Side-chain substitutions in a minibinder against a Hymenobacter pullulanase all-beta domain-containing protein

A phenylalanine near the target's amino terminus is the landmark of this site, sitting on a short helix beside strands rich in nonpolar side chains. The target is a pullulanase all-beta domain-containing protein from Hymenobacter, possibly represented here by a single domain.

Target sequence: MGAHPAFRLPTQELIAQHLKFLPGLPPSTIGYQLIDHAGGDFWPTITVLFNGTGQVAALPVPAGKYNAVLRGLKINQHGLGPVVSSGTVEVAGSSALVLVQ

Starting binder: GDDDLDAVLRIYRRILEALRDSGDDDDEENERYARDIFRFFFRIAGLPSDDAREKAREYARALQ

Structure prediction before any mutation:
């Protein structure tokens, strides 16, 4: 399915334009956003988080209301339910969280 | 680093395994979306997309 082209940016210039790594992440965690409808994606902002530790981590995500499309070991591009960030979100150990707005 | 790549590959493997076990009607669509998400990460980490996909498949196959 090509409905979400943000993950298929064709050039390094587009990647540099739309990809923003989140600041303040603990060791063994990764976080970034694809912003401004990257690649023409329906979602204005996609937030990708990976927790490579063995325990739950509170990761910095701009405050706001999000929908999860990947949480824990589940993925559903139509949504897994709302997630509200107060400035951090919890990500289970050895798991990913992908949030969309 | 290499530790970050290994962690992400392990997460991808676990998601592929969970999709196979779920029996969900949308498994193919969701697997393609998962592939896009993880392929993008491997691309920005400096791996060619074919190599990263093949490595993730190797991890998934080793669990069967």
């Amino acid at each position: 399915m090509g409905a979400h082209p943000a993950f298929r940016l064709p050039t390094q210039e587009l990647i540099a334009q739309h990809l923003k790594f989140l600041p303040g992440l603990p060791p063994s965690t990764i976080g970034y956003q694809l912003i401004d409808h990257a690649g023409g994606d329906f979602w204005p902002t996609i937030t990708v988080l990976f927790n490579g530790t063995g325990q739950v981590a509170a990761l910095p995500v701009p405050a706001g209301k999000y929908n999860a499309v990947l949480r824990g070991l589940k993925i559903n591009q139509h949504g897994l339910g709302p997630v509200v960030s107060s400035g951090t979100v919890e990500v289970a150990g050895s798991s990913a969280l992908v949030l969309v707005q | 680093g290499d530790d970050d790549l290994d962690a992400v590959l392990r997460i991808y493997r676990r998601i592929l395994e969970a999709l196979r076990d779920s029996g969900d009607d949308d498994d193919e669509e969701n697997e393609r979306y998962a592939r896009d998400i993880f392929r993008f990460f491997f691309r920005i980490a400096g791996l060619p997309s074919d190599d990263a996909r093949e490595k993730a498949r190797e991890y998934a196959r080793a669990l069967q």

The 64-residue binder meets the target with two helices. The first lies against target Phe50, Leu73 and Ser94, while the second runs past target Ile75, Phe7 and Tyr32. All structures are computed, and every effect comes from comparing predicted interfaces, not from measurement. Each variant is made from and compared with the best design so far, called the reference; its substitutions are discarded unless it becomes the new reference.

(1) Phe40→Gln replaces a ring on the binder's second helix that rests among target Phe7, Ile15, Tyr32 and Leu34. The predicted consequence is weakened binding. Glutamine keeps the Phe7 contact and hydrogen-bonds to the target backbone at Ala6 and Arg8, but these bonds apparently do not repay the lost nonpolar packing.

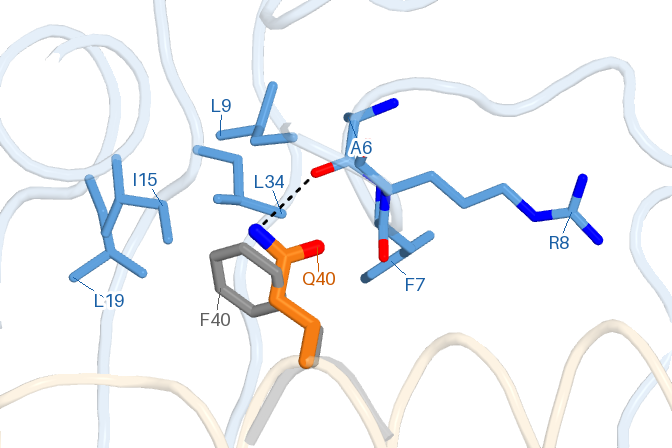
Phe40→Gln near target Ala6, Phe7, Arg8 and Ile15, with the old side chain gray, the new one orange and target residues blue. In every panel, a dashed line is a polar contact in that particular model; only those that persist from model to model count as bonds in the text.

(2) Phe40→Leu puts a smaller nonpolar group into the same cluster. The model suggests that this leaves affinity far lower than before. Leucine still touches target Phe7, Ile15 and Leu34 but misses Tyr32. It may fare so poorly because it offers neither the ring's reach nor glutamine's hydrogen bonds.

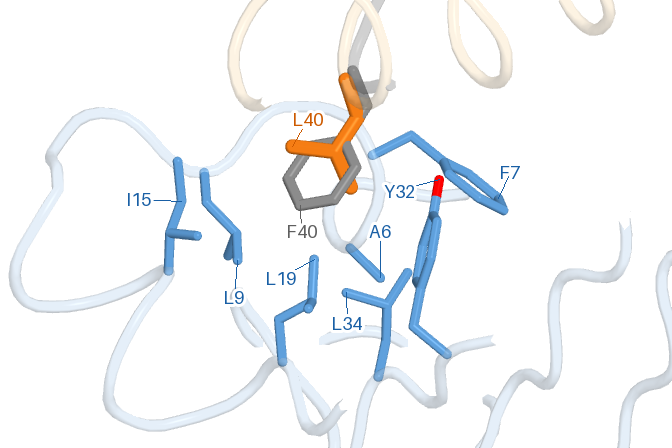
Phe40→Leu beside target Phe7, Ile15, Tyr32 and Leu34.

(3) Phe40→Gln returns with Arg43→Leu and Pro48→Lys. On the binder's second helix, Arg43 hydrogen-bonds to the backbone of target Leu9, while Pro48 has no lasting contact. All told, the variant is predicted to bind more strongly, and it becomes the reference. Gln40 now bonds to the target backbone at Ala6 and Leu9, Leu43 covers target Ile15, and Lys48 lies against target Phe21. Since glutamine alone was unfavorable, the gain presumably needs one or both companions, perhaps because leucine takes over the Ile15 packing.

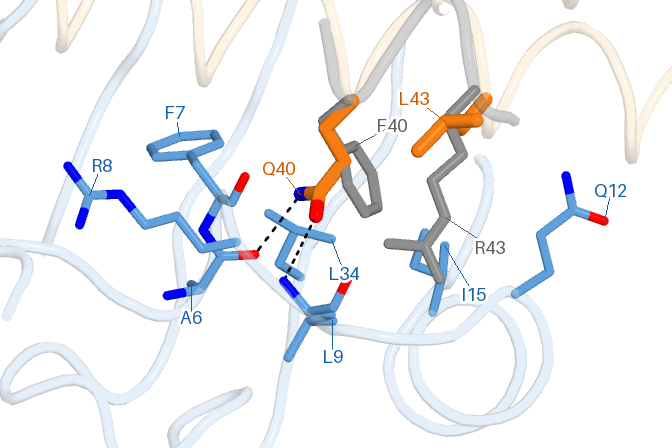
Phe40→Gln and Arg43→Leu near target Ala6, Phe7, Leu9 and Ile15.

(4) The binder's second helix is changed by Ala34→Leu, where alanine only grazes target Ile75. What follows in the prediction is enhanced binding, and leucine is carried forward. It sits firmly against Ile75, while binder Ala18 and Ile37 gain contacts with target Leu73 and Val98, respectively. The larger side chain probably fills a nonpolar gap.

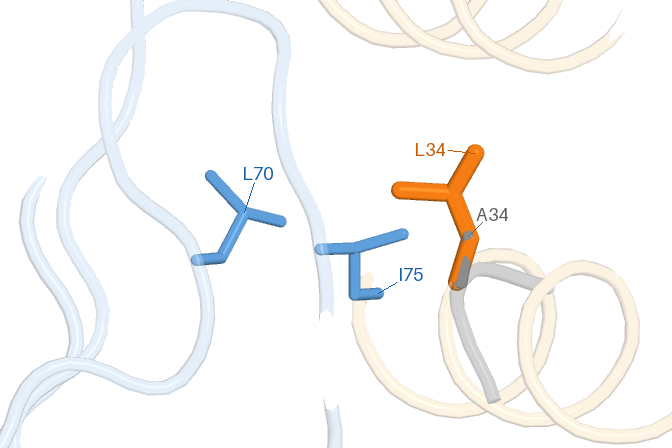
Ala34→Leu beside target Leu70 and Ile75.

(5) Arg14→Lys, Tyr33→Phe and Asp36→Asn are made together. Arg14, on the first helix, touches target Leu73 and bonds to the Ser94 backbone. On the second, Tyr33 lies among target His4, Phe7, Val69, Ile75 and Gln77, and Asp36 forms a salt bridge with target Arg8. The computed consequence is preserved binding. Lysine scarcely reaches Leu73, phenylalanine keeps the ring's partners and adds target Trp43, and asparagine rests on target Phe7 and Arg8. The lost polar interactions seem dispensable, although the changes could offset one another.

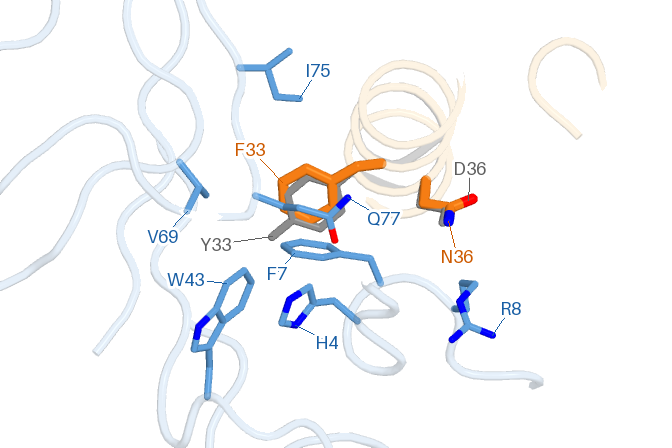
Tyr33→Phe and Asp36→Asn near target His4, Phe7, Arg8 and Ile75.

(6) Asp36→Trp removes the salt bridge to target Arg8, and Ile44→Leu reshapes a second-helix residue touching target Ile15, Leu19, Phe21 and Tyr32. The model suggests that affinity stays about where it was. Tryptophan lies against target Gly2 and Arg8, leucine loses only Ile15, and binder Tyr33 trades some packing for hydrogen bonds. Gains and losses plausibly balance.

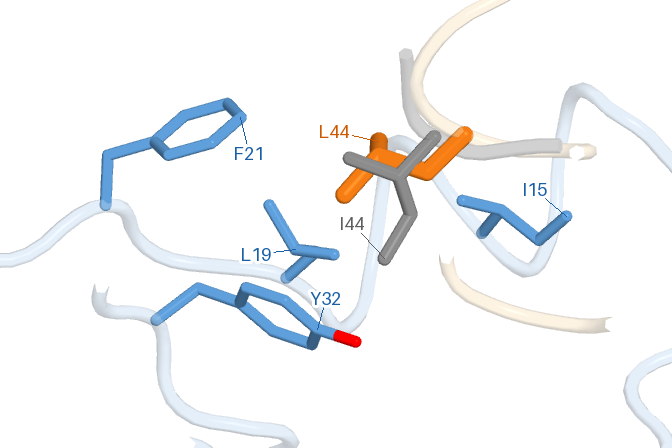
Ile44→Leu among target Ile15, Leu19, Phe21 and Tyr32.

(7) Leu43→Lys and Leu47→Phe alter neighboring turns of the second helix. Leu43 covers target Ile15 and makes a backbone hydrogen bond with target Gln12, which Leu47 also touches. Overall, the variant is predicted to bind much more weakly. Neither new residue holds a contact, the binder shifts, and its Gln40 loses the bond to target Ala6. Charge beside Ile15 or bulk beside Gln12 could be responsible.

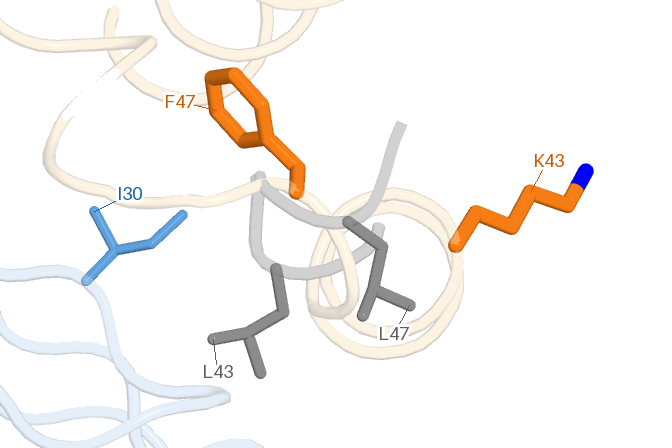
Leu43→Lys and Leu47→Phe, with the old binder laid onto the new pose and target Ile30 drawn.

(8) Val8→Leu and Leu19→Tyr enlarge first-helix residues touching target Phe50 and Ile75, respectively, while Leu43→Val shortens the cover over target Ile15. No net effect on binding is predicted. Each replacement keeps that packing partner, and contacts elsewhere are both gained and lost. These positions appear to tolerate some variation in size among largely nonpolar residues.

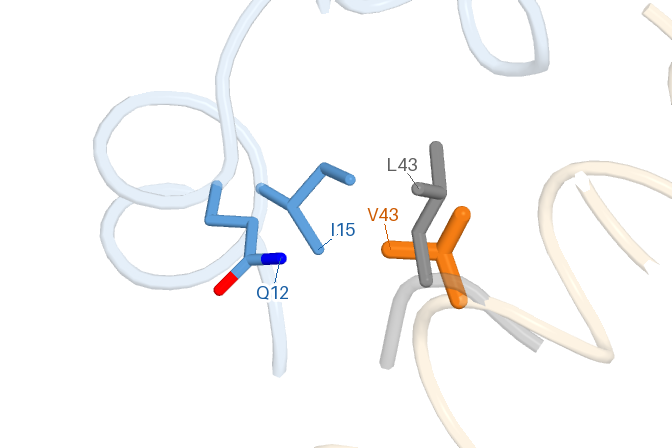
Leu43→Val beside target Gln12 and Ile15.

(9) Ile44→Val removes one carbon from the binder residue lodged among target Ile15, Leu19, Phe21 and Tyr32. The expected consequence is weaker binding. Valine retains Leu19 and Phe21 but reaches neither Ile15 nor Tyr32. Leucine, tolerated in variant 6, still reached Tyr32, suggesting that this pocket needs the larger volume.

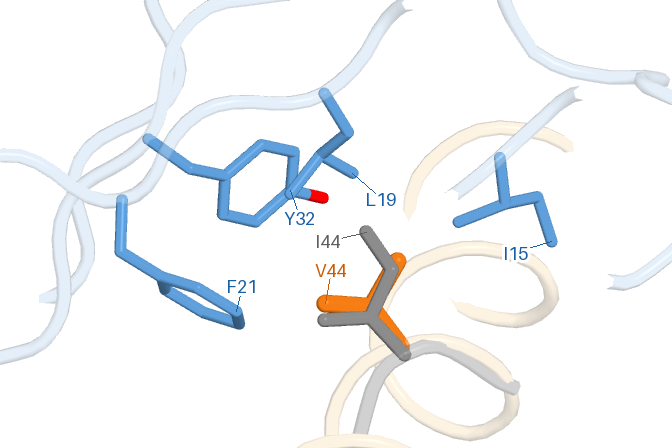
Ile44→Val among target Ile15, Leu19, Phe21 and Tyr32.

(10) Ala18→Gly removes a first-helix methyl group touching target Leu73, and Leu34→Phe enlarges the residue on target Ile75. The model puts affinity lower than before. Glycine loses its contact, phenylalanine touches target Leu70 as well as Ile75, and binder Arg39 approaches the similarly charged target Arg8. That repulsion, glycine's poor helix propensity or the ring's bulk could each contribute.

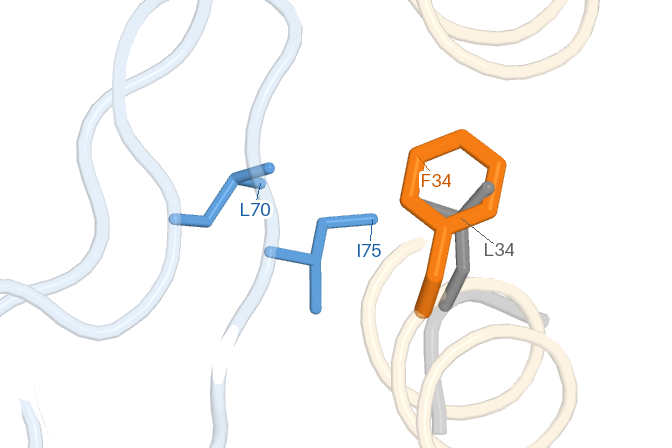
Leu34→Phe beside target Leu70 and Ile75.

(11) Ile37→Leu changes the branching of a second-helix residue set against target Phe7 and Val98. On balance, the variant is predicted to bind more weakly. Leucine keeps both partners and adds target Val48, so the contacts do not explain the result; isoleucine's shape may simply fit better.

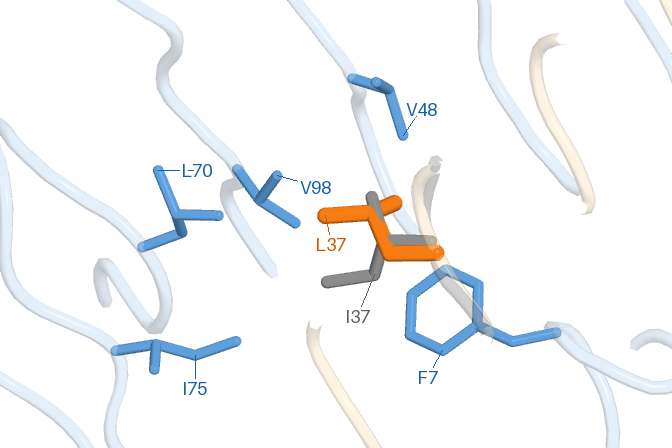
Ile37→Leu near target Phe7, Val48 and Val98.

(12) The binder is changed by Ile11→Val, Asp36→Ser and Phe38→Met. Ile11, on the first helix, touches target Ser94 and Ser95, Asp36 pairs with target Arg8, and Phe38 meets target Phe50. What follows is a predicted impairment of binding. Valine contacts Phe50 in place of the serines, Ser36 only brushes the target, and methionine has no stable partner. Reduced packing is a likely cause, but it cannot be assigned to one substitution.

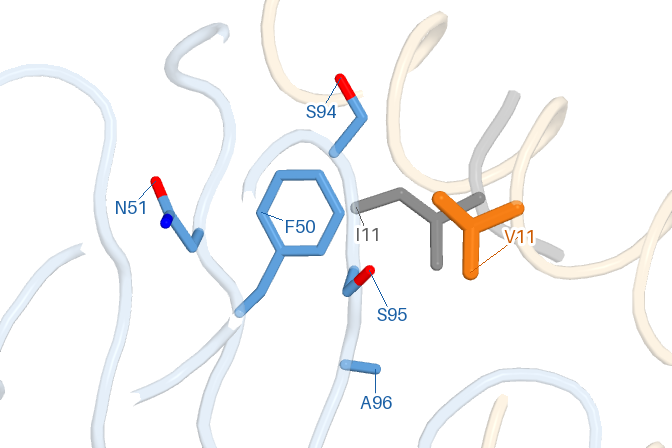
Ile11→Val near target Phe50, Ser94, Ser95 and Ala96.

(13) Glu29→Leu replaces a residue early in the binder's second helix that hydrogen-bonds to target Gln77. The modelled consequence is essentially unchanged binding. Leucine makes only glancing contact with Gln77, which suggests that this peripheral bond contributes little, perhaps because water can replace it.

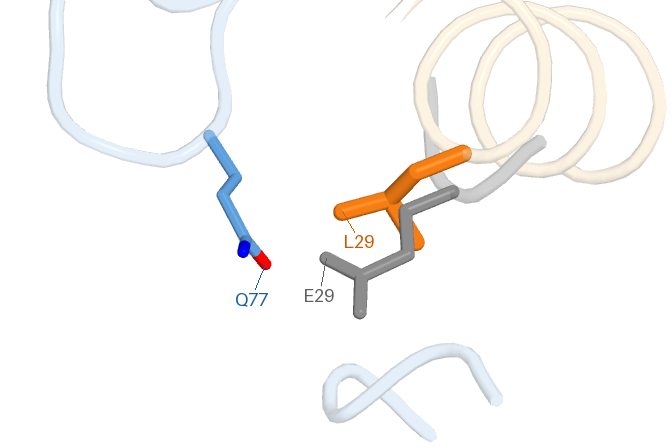
Glu29→Leu beside target Gln77.

(14) Tyr33→Ala removes the ring lying among target His4, Phe7, Val69, Ile75 and Gln77. With it, Gln40→Ile replaces the amide that bonds to the target's Ala6 backbone and touches Phe7 and Ile15. The model suggests that affinity falls far below that of the reference. Alanine keeps only Gln77 and isoleucine only Phe7. Lost packing and lost hydrogen bonding may both matter.

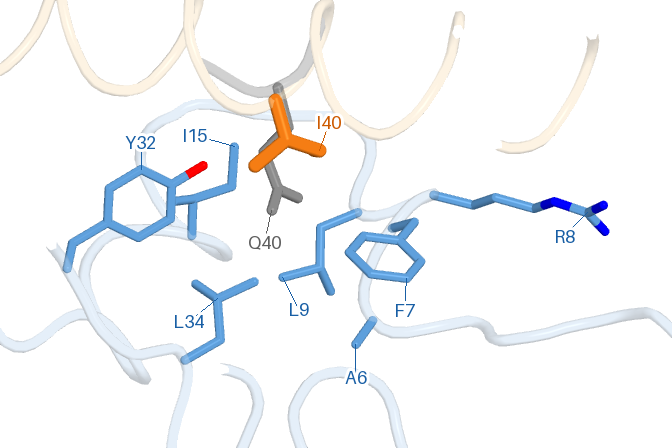
Gln40→Ile near target Ala6, Phe7, Arg8 and Ile15.

(15) Leu34→Val shortens the residue on target Ile75, and Leu43→Arg restores the original side chain where leucine covers target Ile15. Taken together, they are predicted to weaken binding greatly. The binder adopts a different pose, with valine against target Leu73, Lys74 and Ile75 and arginine without a lasting partner. This echoes variant 7, although the starting design accommodated Arg43 and valine may share the responsibility.

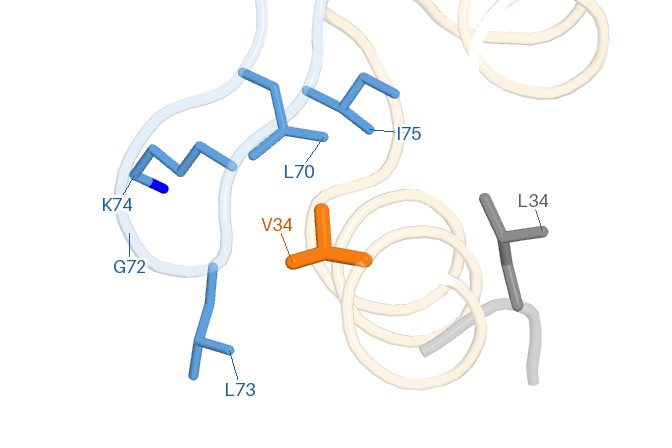
Leu34→Val near target Leu73, Lys74 and Ile75, with the old binder laid onto the new pose.

(16) Gln40→Glu places a carboxylate where the binder's amide bonds to the backbone of target Ala6. What follows in the model is severely impaired binding. The pose changes and glutamate holds no contact. Although nearly identical in shape, charged glutamate cannot donate a hydrogen bond to a backbone carbonyl and is probably costly to bury beside target Phe7 and Ile15.

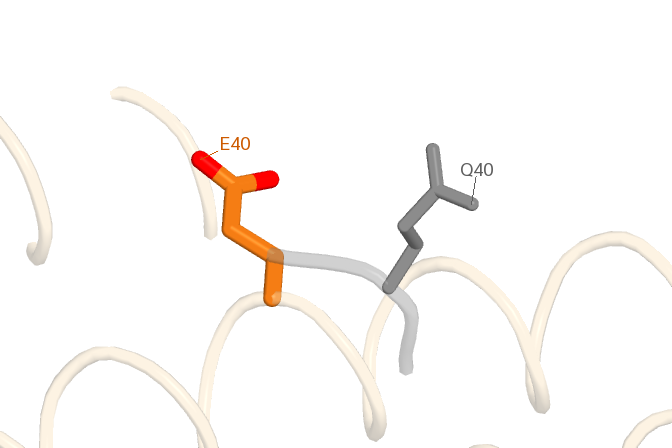
Gln40→Glu, with the old binder laid onto the new pose and no target residue close enough to be drawn.

(17) Phe41→Met replaces a second-helix ring resting on target Ile30 and Phe50. The predicted consequence is preserved binding. Methionine keeps both partners, and binder Ala7 and Ile11 come to touch Phe50 while some other contacts lapse. A flexible nonpolar chain appears sufficient to match the ring here.

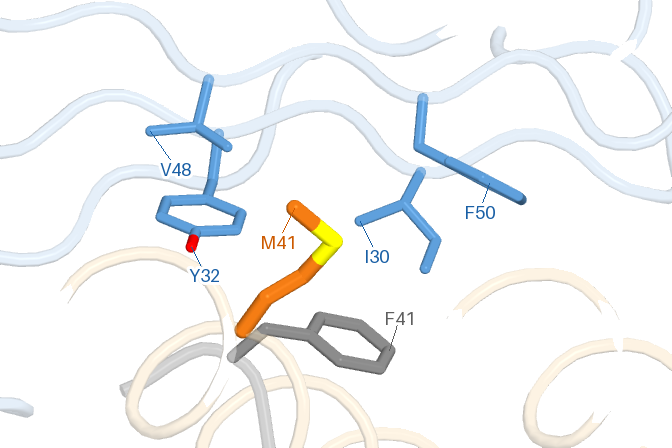
Phe41→Met among target Ile30, Tyr32, Val48 and Phe50.

(18) Tyr33→Leu shrinks the residue between target Phe7 and Ile75, while Phe41→Trp enlarges the ring on target Ile30 and Phe50. The model suggests that affinity is higher than before, and this variant becomes the reference. Leucine keeps all of tyrosine's partners except target Val69, tryptophan extends to target Phe21 and Tyr32, and binder Gln40 gains a bond to the target's Arg8 backbone. The broader indole offers a plausible explanation, but neither substitution is tested alone.

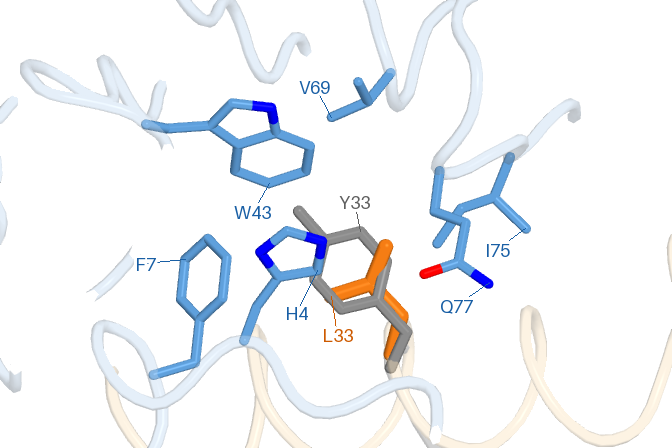
Tyr33→Leu near target His4, Phe7, Ile75 and Gln77.

(19) Leu34→Tyr, Phe38→Thr and Gln40→Phe are combined. Leu34 touches target Leu70 and Ile75, Phe38 meets target Phe50, and Gln40 bonds to the target backbone at Ala6, Arg8 and Leu9. All told, the variant is expected to bind far more weakly. Tyrosine barely reaches Ile75, threonine loses contact, and Phe40 exchanges the hydrogen bonds for packing on target Leu19, Tyr32 and Leu34, while keeping Phe7. Since phenylalanine outperformed glutamine in the starting design, the losses at binder positions 34 and 38 may matter more.

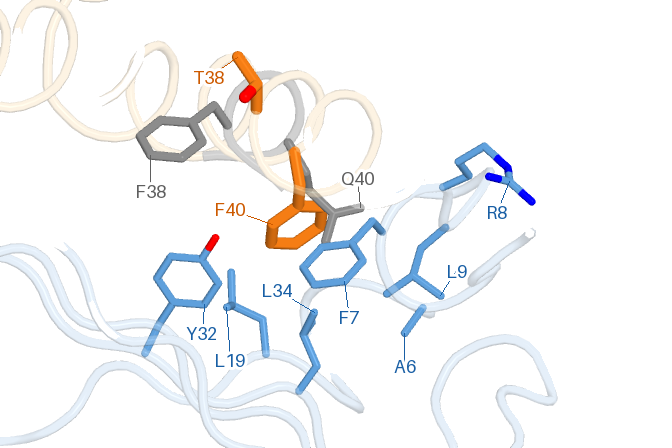
Gln40→Phe and Phe38→Thr, with target Phe7, Leu19, Tyr32 and Leu34 among the residues drawn.

The best design overall is variant 18, carrying Tyr33→Leu, Ala34→Leu, Phe40→Gln, Phe41→Trp, Arg43→Leu and Pro48→Lys. Its interface is modelled with confidence, and it is predicted to bind far better than the starting design.

Final binder: GDDDLDAVLRIYRRILEALRDSGDDDDEENERLLRDIFRQWFLIAGLKSDDAREKAREYARALQ

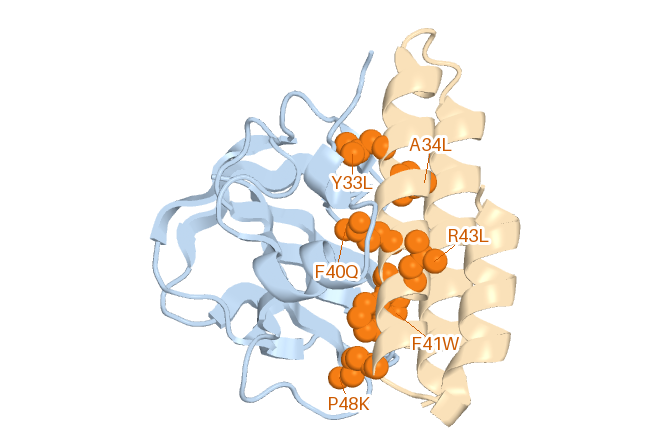
The final complex, with the target pale blue, the binder pale orange and side chains that differ from the start shown as orange spheres.

The predictions favor a well-filled nonpolar face on the binder's second helix. Single substitutions support leucine over alanine at position 34, against target Ile75; isoleucine over leucine at 37, against target Phe7 and Val98; and isoleucine over valine at 44, against target Leu19 and Tyr32. Combined substitutions point, less directly, to tryptophan at 41 spanning target Phe21, Ile30, Tyr32 and Phe50, to phenylalanine at 38, and to leucine or an aromatic ring at 33. Leucine or valine suits position 43, though its Ile15 contact does not persist in the final model. The first helix adds packing on target Phe50, Leu70, Leu73 and Ile75, whereas the polar contacts at binder positions 14, 29 and 36 appear replaceable.

Binder position 40 depends on its neighbors. The predictions favor phenylalanine there in the starting design, and glutamine bonded to the target backbone as part of a set with Leu43 and Lys48. They argue most directly against glutamate or leucine at 40 and, with less certainty, against positive charge at 43 alongside Gln40, glycine at 18, and small side chains at 33 or 38.